Reading an antibody interface on a cytochrome b5 domain

The target is a cytochrome b5 heme-binding domain-containing protein from Actinomycetes, possibly just one domain of it: MGYTMDQVKANNTSASCWTVIDNNVYNLTNWISSHPGGAGAIRSLCGVDGTSSFKAQHANQSNPASRLSSYLLGPLSR

The starting binder is an antibody Fv: VH: QVQLVQSGAEVKKPGSSVKVSCKASGGSSFSSDTTISWVRQAPGQGLEWMGGILVGDGETNYAQKFQGRVTITADESTSTAYMELSSLRSEDTAVYYCARTSRSSAMDVWGQGTTVTVSS VL: DIQMTQSPSSVSTSVGDRVTITCRASQDIDDFLAWYQQKPGKAPKLLIYDASKLQSGVPSRFSGSGSGTDFTLTISTLQPEDFATYYCQQSHKTPFTFGGGTKVDIK

In silico complex, binder last:
Amino acid sequence: MGYTMDQVKANNTSASCWTVIDNNVYNLTNWISSHPGGAGAIRSLCGVDGTSSFKAQHANQSNPASRLSSYLLGPLSR
Amino acid sequence: QVQLVQSGAEVKKPGSSVKVSCKASGGSSFSSDTTISWVRQAPGQGLEWMGGILVGDGETNYAQKFQGRVTITADESTSTAYMELSSLRSEDTAVYYCARTSRSSAMDVWGQGTTVTVSS
Amino acid sequence: DIQMTQSPSSVSTSVGDRVTITCRASQDIDDFLAWYQQKPGKAPKLLIYDASKLQSGVPSRFSGSGSGTDFTLTISTLQPEDFATYYCQQSHKTPFTFGGGTKVDIK
Repeated sequence: MGYTMDQVKANNTSASCWTVIDNNVYNLTNWISSHPGGAGAIRSLCGVDGTSSFKAQHANQSNPASRLSSYLLGPLSR
Repeated sequence: QVQLVQSGAEVKKPGSSVKVSCKASGGSSFSSDTTISWVRQAPGQGLEWMGGILVGDGETNYAQKFQGRVTITADESTSTAYMELSSLRSEDTAVYYCARTSRSSAMDVWGQGTTVTVSS
Repeated sequence: DIQMTQSPSSVSTSVGDRVTITCRASQDIDDFLAWYQQKPGKAPKLLIYDASKLQSGVPSRFSGSGSGTDFTLTISTLQPEDFATYYCQQSHKTPFTFGGGTKVDIK
């Protein structure tokens, strides 16, 4: 069962924040408040495909996947 | 009842360094999701955020004003964070606070403060 | 850096009065704003988070409002223990800057 981009776009606020990273949908709502670089960094990903922005922020890191994986909703449906 | 207990007051000479500790106690410990910030307050002045650390992966952010002089570290196993400020000057005389950032991104638990006095 | 302009810098007031403190951000910070109370010689205490949400254990006479750039802390009926200095702080983007403070003094 997958999630649609329309569902992601509908969750585009700090109160309900979804994004797409590498064709997976994530609910980042609870990360906004704990992000050490500030809530705005996560807020900018809400409701959009955040793959390029996320990778740019983490280009030289092996993978923050353990943090991100705790927010996984499921695959993006085509 | 979470508490943050800081190390005691320090008197330092200009040009030296100070390292302040901040230990969680009172039934709670640091987890990988814990964020600790450092905030200072010069006598008669307002609050100034210096920087913070996400304990689990060690990610730090520093205010540009302190970049190069401040180092924030944390040890999850001892539930202790540290802030070291180098090349001290008289204007670094202040009370230094540590604070835990809650999931609401606000600082909901504060240490008691550590007075650092820099005088020749 | 995001500047937080807090007003007034001080207010002289009486027990029972309604007190309003404003905080203006130099850019949009959504609702990522907190209010703190600080008494002399003590660490700050969180009152309001996410602009309008009351921290556990804080009396309901404290309320916050606003989003974007303009924010307000209100004390509906000032009590003797409310004489203190109040600070706003944004958590939208580092450095997490504070307002300059508002000292609430007895008239």

The site centres on the target's loop from Ser33 to Gly38. Around it lie Ser14, in another loop, and the helical residues Ile32, Ala39, Gly40, Ala41, Arg43, Asn63 and Arg67. Binder residues carry H: for the heavy chain or L: for the light, numbered sequentially along each, and target residues have no prefix.

All structures and binding effects here are inferred by computation, not observed. Each candidate is built on and compared with the reference, the best design so far. At first that is the starting Fv, which has no reliable pose and so no contacts to assign.

1. What happens with H:Asp33 to Asn and H:Thr35 to Tyr in CDR-H1, plus L:Ser91 to Ala in CDR-L3? Result: The set is predicted to diminish binding. It removes a charge, adds a ring and drops a hydroxyl, but the pose stays uncertain and offers no explanation.

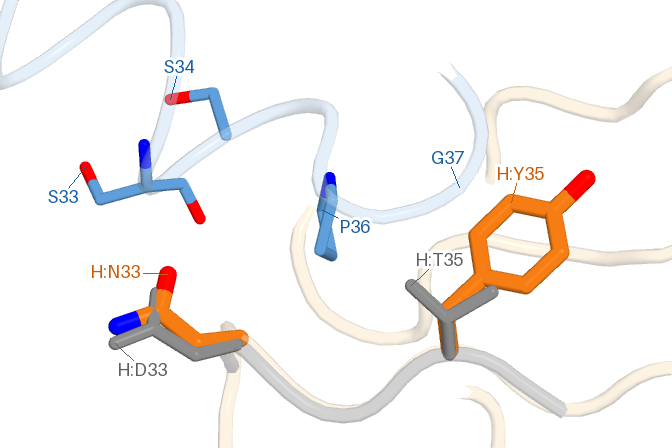
H:Asp33 to Asn and H:Thr35 to Tyr near target Ser33, Ser34, Pro36 and Gly37, with the old binder laid onto the new pose (old side chains gray, new ones orange, target blue). These views use one predicted model apiece and draw its polar contacts as dashes; the discussion ignores those that don't recur across predictions.

2. How does the starting Fv take H:Thr35 to Asp together with H:Leu54 to Pro in CDR-H2? Result: A predicted loss, again without a dependable pose. Aspartate is costly to bury and proline restricts a backbone, so either could be responsible.

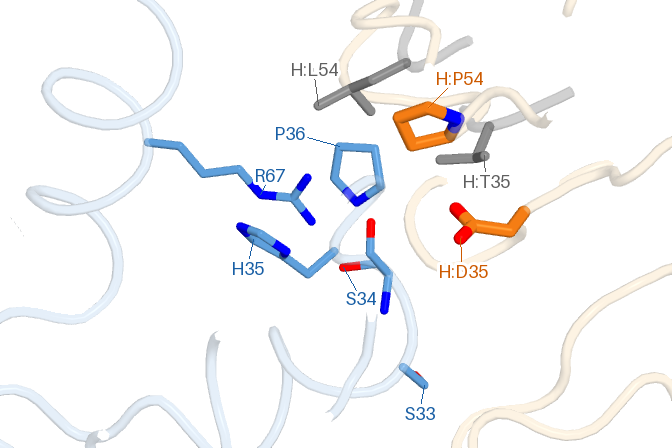
H:Leu54 to Pro and H:Thr35 to Asp near target Ser34, His35, Pro36 and Arg67.

3. What about H:Asp33 to Trp, L:Asp31 to Gln in CDR-L1 and L:Thr94 to Leu in CDR-L3? Result: These changes are expected to hurt. Two acids are gone and the loops are more hydrophobic, yet no clear binding mode emerges to show why.

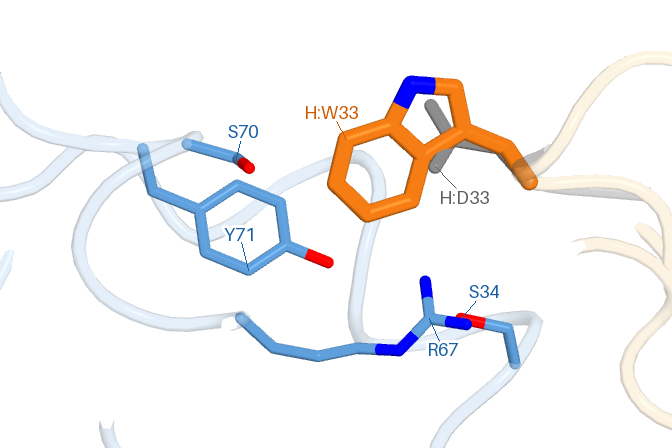
H:Asp33 to Trp near target Ser34, Arg67, Ser70 and Tyr71, with the old binder laid onto the new pose.

4. What follows from H:Thr35 to Trp with H:Arg103 to Asn in CDR-H3? Result: The pair is predicted to be deleterious. The Fv still finds no settled position, so the added bulk and the lost charge cannot be judged separately.

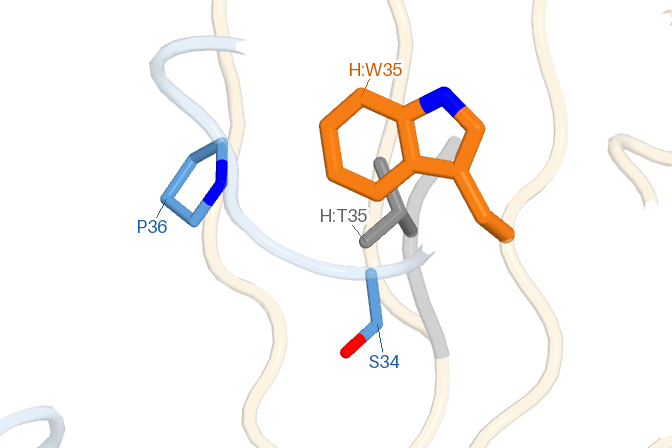
H:Thr35 to Trp near target Ser34 and Pro36.

5. How do H:Arg103 to Lys and L:Asp30 to Val in CDR-L1 fare? Result: Another predicted loss. The first keeps a positive charge and the second removes a negative one, but the placement remains too uncertain to interpret.

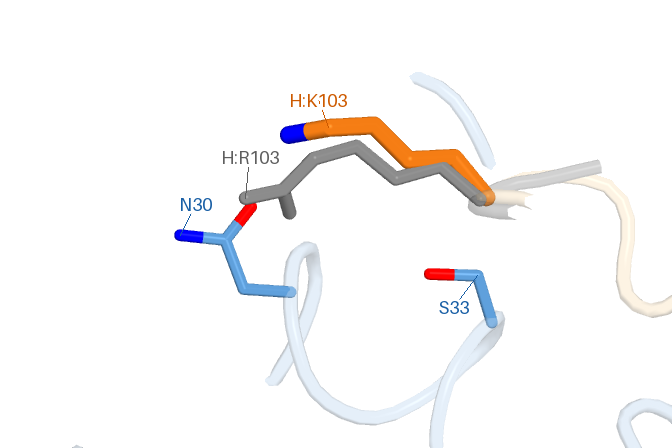
H:Arg103 to Lys near target Asn30 and Ser33, with the old binder laid onto the new pose.

6. What comes of H:Asn61 to Arg in CDR-H2 with L:His92 to Trp in CDR-L3? Result: The pair is predicted to boost binding and becomes the reference. A credible pose now appears. H:Arg61 rests against Pro36 and Gly37, while L:Trp92 lies on Gly40 and Arg43 and hydrogen-bonds, backbone to backbone, with Ala39 and Gly40. Glycine leaves room for a broad ring, and an indole pairs well with arginine. Both changes plausibly contribute.

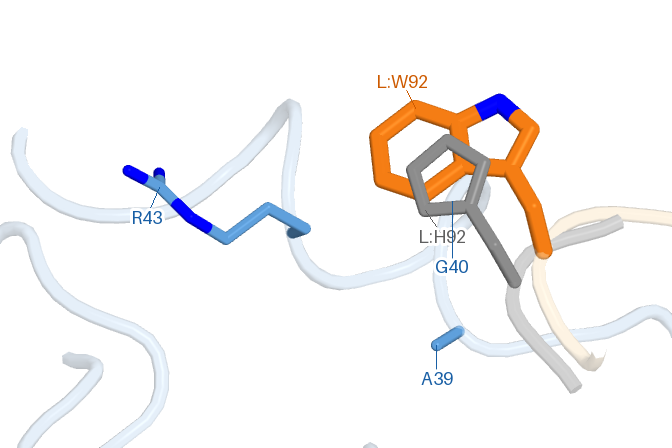
L:His92 to Trp beside target Ala39, Gly40 and Arg43.

7. H:Leu54 contacts Pro36 and Arg67, and H:Gly56 just grazes Arg67. What do H:Leu54 to Asp and H:Gly56 to Gln do? Result: They are predicted to be neutral and are not kept. H:Asp54 retains the Pro36 contact and forms a salt bridge with Arg67, while H:Gln56 stays marginal. However, L:Thr94 loses its backbone hydrogen bond to Gly37, which may offset the new ion pair.

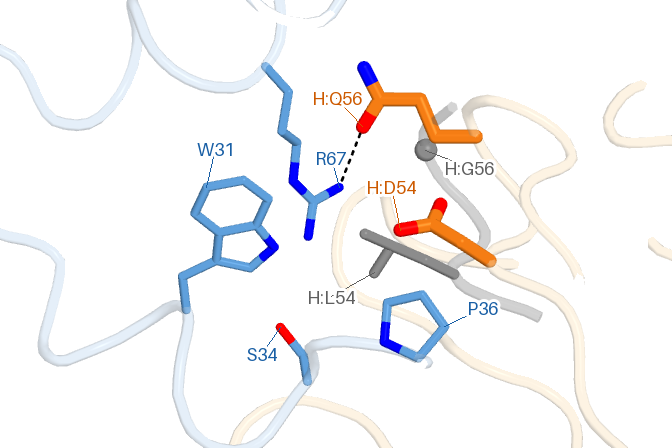
H:Leu54 to Asp and H:Gly56 to Gln near target Trp31, Ser34, Pro36 and Arg67.

8. H:Arg103 brushes Ser33, and L:Trp92 engages Ala39, Gly40 and Arg43. What follows from H:Arg103 to Leu with L:Trp92 to Asn? Result: A large predicted loss, and the pose is no longer reliable. Removing the indole is the likelier cause, since a small amide cannot cover the same surface, though the leucine may contribute.

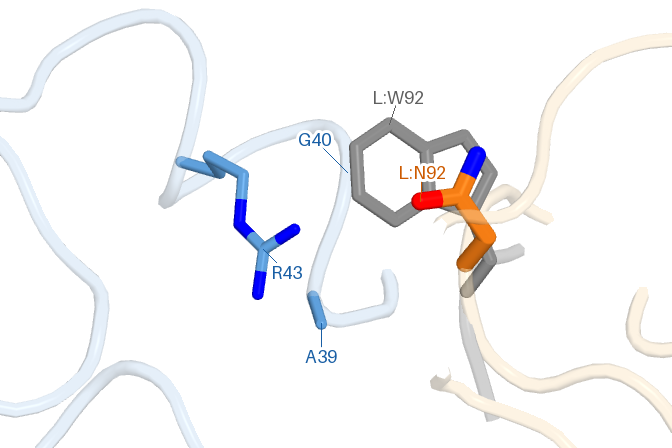
L:Trp92 to Asn near target Ala39, Gly40 and Arg43.

9. H:Thr35 hydrogen-bonds to the backbone of Ser34, and H:Ser105 in CDR-H3 lightly touches Ile32, Ser33 and Ala39. What about H:Thr35 to Glu and H:Ser105 to Asn? Result: The modelled interface deteriorates sharply, leaving no trustworthy pose. Both side chains grow, and a carboxylate pressed against this loop would probably lack a charged partner.

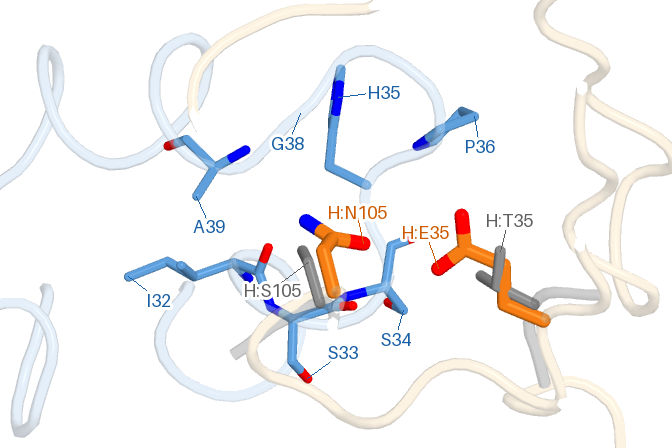
H:Ser105 to Asn and H:Thr35 to Glu by target Ile32, Ser33, Ser34, His35 and Ala39, with the candidate laid onto the earlier design's pose.

10. H:Thr35 still bonds to Ser34, and H:Arg103 skims Ser33. How do H:Thr35 to Ile and H:Arg103 to Lys compare? Result: They are expected to help, and both enter the reference. H:Ile35 trades the hydrogen bond for packing against Ser34 and His35, and H:Lys103 makes a backbone hydrogen bond with Ser33, although H:Leu54 leaves Arg67. Isoleucine keeps threonine's branched shape, which may fit better than the rings and acids tried here. The credit cannot be divided.

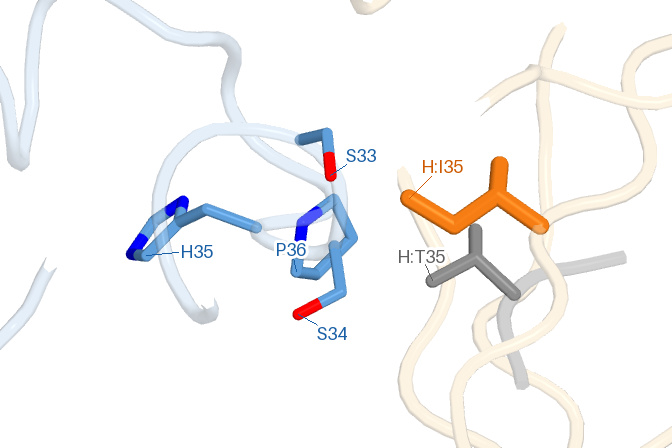
H:Thr35 to Ile beside target Ser33, Ser34, His35 and Pro36.

11. H:Lys103 bonds to Ser33, H:Ser104 grazes it, and L:Phe96 in CDR-L3 sits against Gly37 and Gly38. What happens with H:Lys103 to Gly, H:Ser104 to Ile and L:Phe96 to Met? Result: The modelled interface improves, and all three are carried forward. Yet H:Gly103 and H:Ile104 only brush Ser33, and L:Met96 scarcely reaches Gly38. These sparser contacts do not explain the gain.

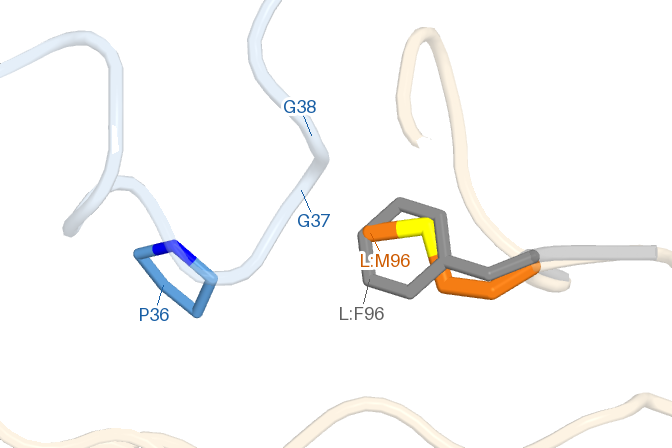
L:Phe96 to Met near target Pro36, Gly37 and Gly38.

12. H:Leu54 rests on Pro36, and H:Ser105 skims Ile32, Ser33 and Ala39. What do H:Leu54 to Tyr and H:Ser105 to Thr bring? Result: Predicted binding is about unchanged, so the reference stands. H:Tyr54 spreads over Ser34, Pro36 and Arg67 and hydrogen-bonds to that arginine, while H:Thr105 packs against Ile32 and Ser33. Meanwhile H:Asp33 loses its salt bridge to Arg67, so one interaction may simply replace another.

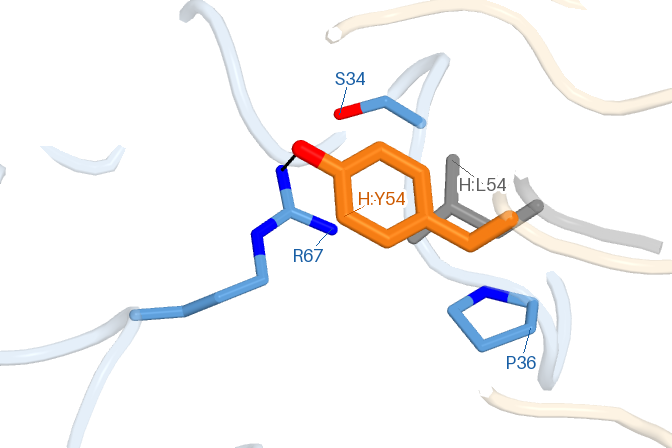
H:Leu54 to Tyr beside target Ser34, Pro36 and Arg67.

13. In CDR-H2, H:Glu59 lies against Pro36, and H:Arg61 against Pro36 and Gly37. What is the effect of H:Glu59 to His with H:Arg61 to Ile? Result: The pair is predicted to diminish binding greatly. Both new residues still meet Pro36, but H:Ile61 misses Gly37. Arginine's reach may matter, though two charges also vanish at once.

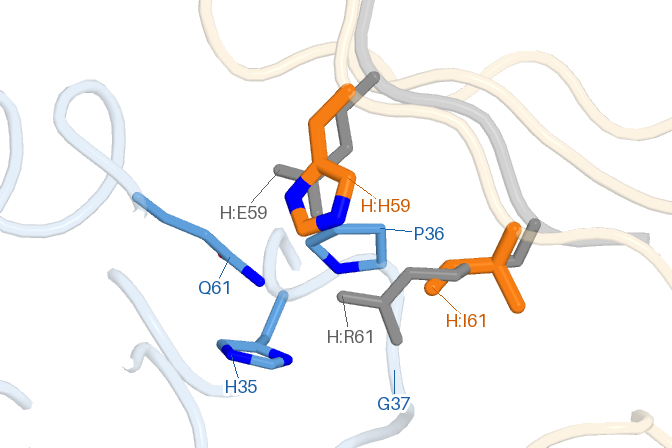
H:Arg61 to Ile and H:Glu59 to His near target His35, Pro36, Gly37 and Gln61.

14. H:Ser105 has only its light contacts, while L:Thr94 packs against Gly37 and shares a backbone hydrogen bond with it. How do H:Ser105 to Thr and L:Thr94 to Ser fare? Result: They are predicted to be neutral, and neither is adopted. H:Thr105 meets Ile32 and Ser33, L:Ser94 preserves both interactions with Gly37, and L:Met96 settles onto Gly38. A bond between backbones probably has little need of threonine's methyl group.

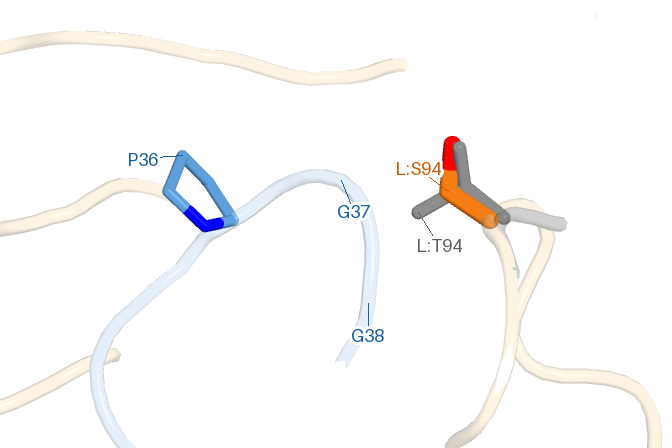
L:Thr94 to Ser beside target Pro36, Gly37 and Gly38.

15. H:Asp57 in CDR-H2 grazes Asn63, and H:Gly103 grazes Ser33. What about H:Asp57 to Arg and H:Gly103 to Tyr? Result: The changes are expected to hurt badly. H:Arg57 hydrogen-bonds to Ser66 and the backbone of Asn63 and packs against Asn63 and Arg67, but this puts two positive charges close together. Repulsion may outweigh the added contacts. H:Tyr103 remains peripheral, though its bulk could disturb CDR-H3.

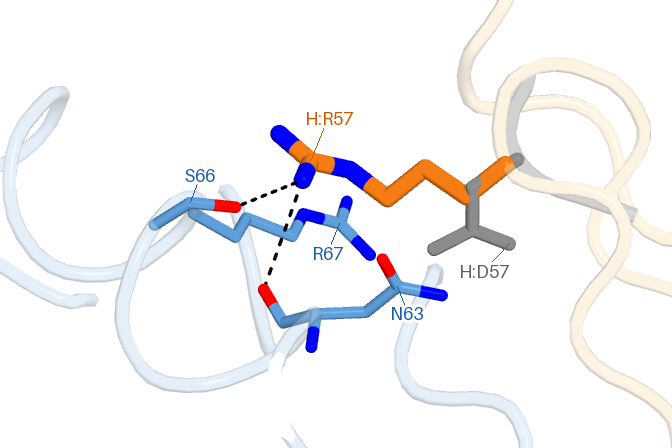
H:Asp57 to Arg beside target Asn63, Ser66 and Arg67.

16. In CDR-L1, L:Asp30 forms a salt bridge with Arg43, and L:Phe32 covers Ile32, Ala39 and Arg43 of the target. What follows from L:Asp30 to Glu with L:Phe32 to Met? Result: A predicted loss. The salt bridge survives, and L:Met32 keeps Ala39 and Arg43 but no longer touches the target's Ile32. A flat ring likely spans this patch better, although the longer, more flexible acid may also carry a cost.

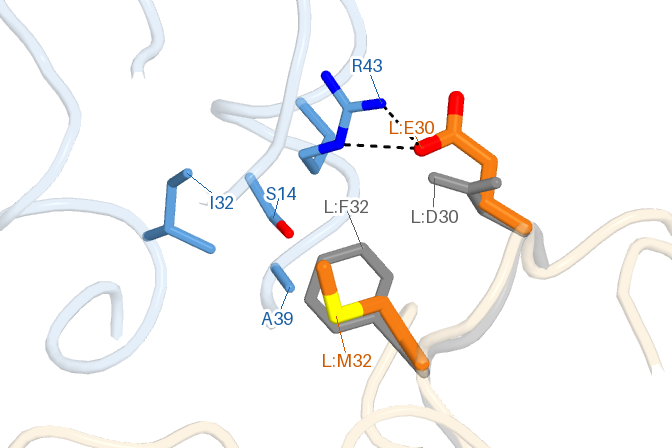
L:Phe32 to Met and L:Asp30 to Glu near target Ser14, Ile32, Ala39 and Arg43.

17. H:Arg61 leans on Pro36 and Gly37, and H:Ser105 brushes Ile32, Ser33 and Ala39. What do H:Arg61 to Asn, restoring the starting residue, and H:Ser105 to Gly do? Result: The modelled interface deteriorates markedly. H:Asn61 hardly reaches Pro36 and Gly37, and H:Gly105 keeps only a faint touch on Ser33. As with isoleucine, a shorter residue at H:61 seems to cover the loop poorly, though neither replacement is tested alone.

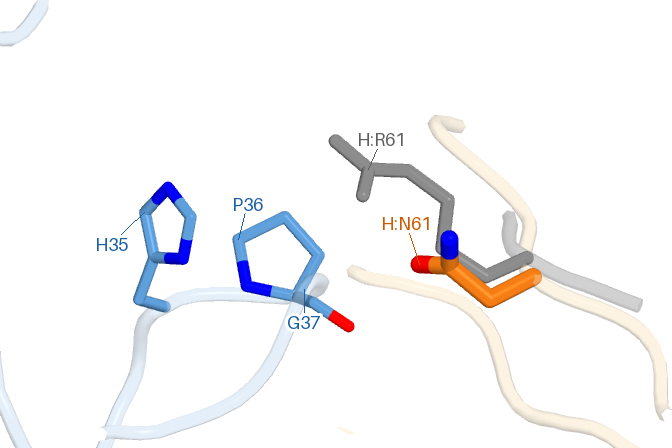
H:Arg61 to Asn near target His35, Pro36 and Gly37.

18. H:Asp57 skims Asn63, H:Ser105 skims Ile32, Ser33 and Ala39, and L:Thr94 holds Gly37. What comes of H:Asp57 to Thr, H:Ser105 to Thr and L:Thr94 to Asn? Result: The set is predicted to be deleterious and is dropped. H:Thr57 has no lasting contact, and H:Leu54 slips off Pro36. H:Thr105 packs as it does in candidates 12 and 14, and L:Asn94 keeps its hold on Gly37, so a shift in CDR-H2 is a plausible cause.

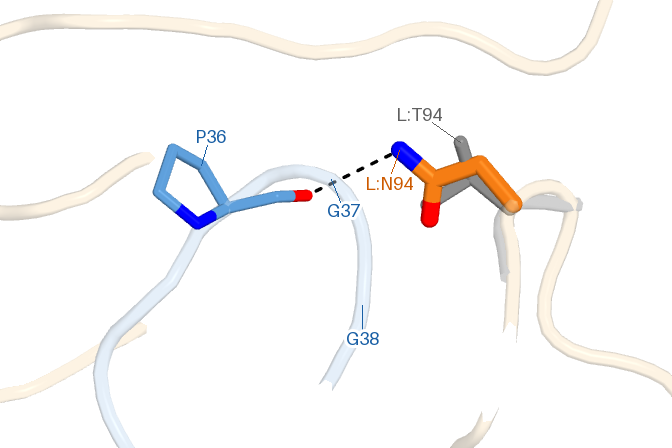
L:Thr94 to Asn beside target Pro36, Gly37 and Gly38.

The best design overall is candidate 11: VH: QVQLVQSGAEVKKPGSSVKVSCKASGGSSFSSDTIISWVRQAPGQGLEWMGGILVGDGETRYAQKFQGRVTITADESTSTAYMELSSLRSEDTAVYYCARTSGISAMDVWGQGTTVTVSS VL: DIQMTQSPSSVSTSVGDRVTITCRASQDIDDFLAWYQQKPGKAPKLLIYDASKLQSGVPSRFSGSGSGTDFTLTISTLQPEDFATYYCQQSWKTPMTFGGGTKVDIK

It differs from the start by H:Ile35, H:Arg61, H:Gly103, H:Ile104, L:Trp92 and L:Met96. Its predicted binding is far better than the starting Fv's, and the modelled interface is moderately confident.

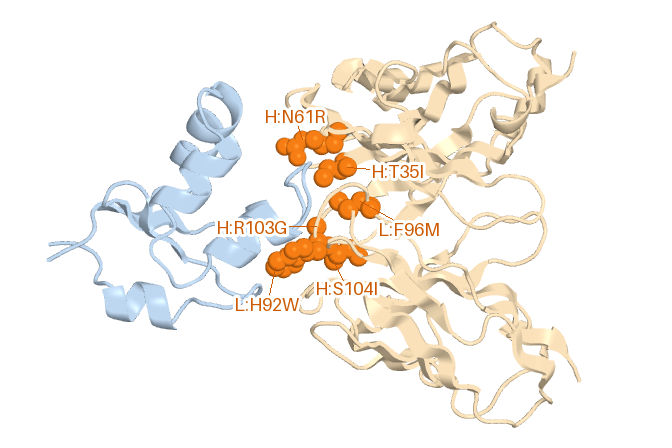
The whole final complex, with the target pale blue, the binder pale orange and the side chains that differ from the start as orange spheres.

What does this target want from a binder? The predictions favor close cover of its proline- and glycine-rich stretch. CDR-L3 supplies backbone hydrogen bonds, from L:Ser91 to Ala39, from L:Trp92 to Ala39 and Gly40, and from L:Thr94 (or serine) to Gly37. Aromatic rings at L:92 and L:32 lie against Arg43 and its neighbours. On the heavy chain, a branched hydrophobic residue at H:35 meets Ser34, H:Leu54 and H:Glu59 rest on Pro36, and a long arginine at H:61 spans Pro36 and Gly37. Two aspartates pair with the flanking arginines, L:Asp30 with Arg43 and H:Asp33 with Arg67.

The predictions disfavor rings or acids at H:35, shorter side chains at H:61, loss of the rings at L:92 and L:32, and positive charge at H:57 beside Arg67. Extra contacts from H:54 bring no predicted gain when bonds elsewhere are lost. Since every candidate combines changes, each of these preferences remains an inference.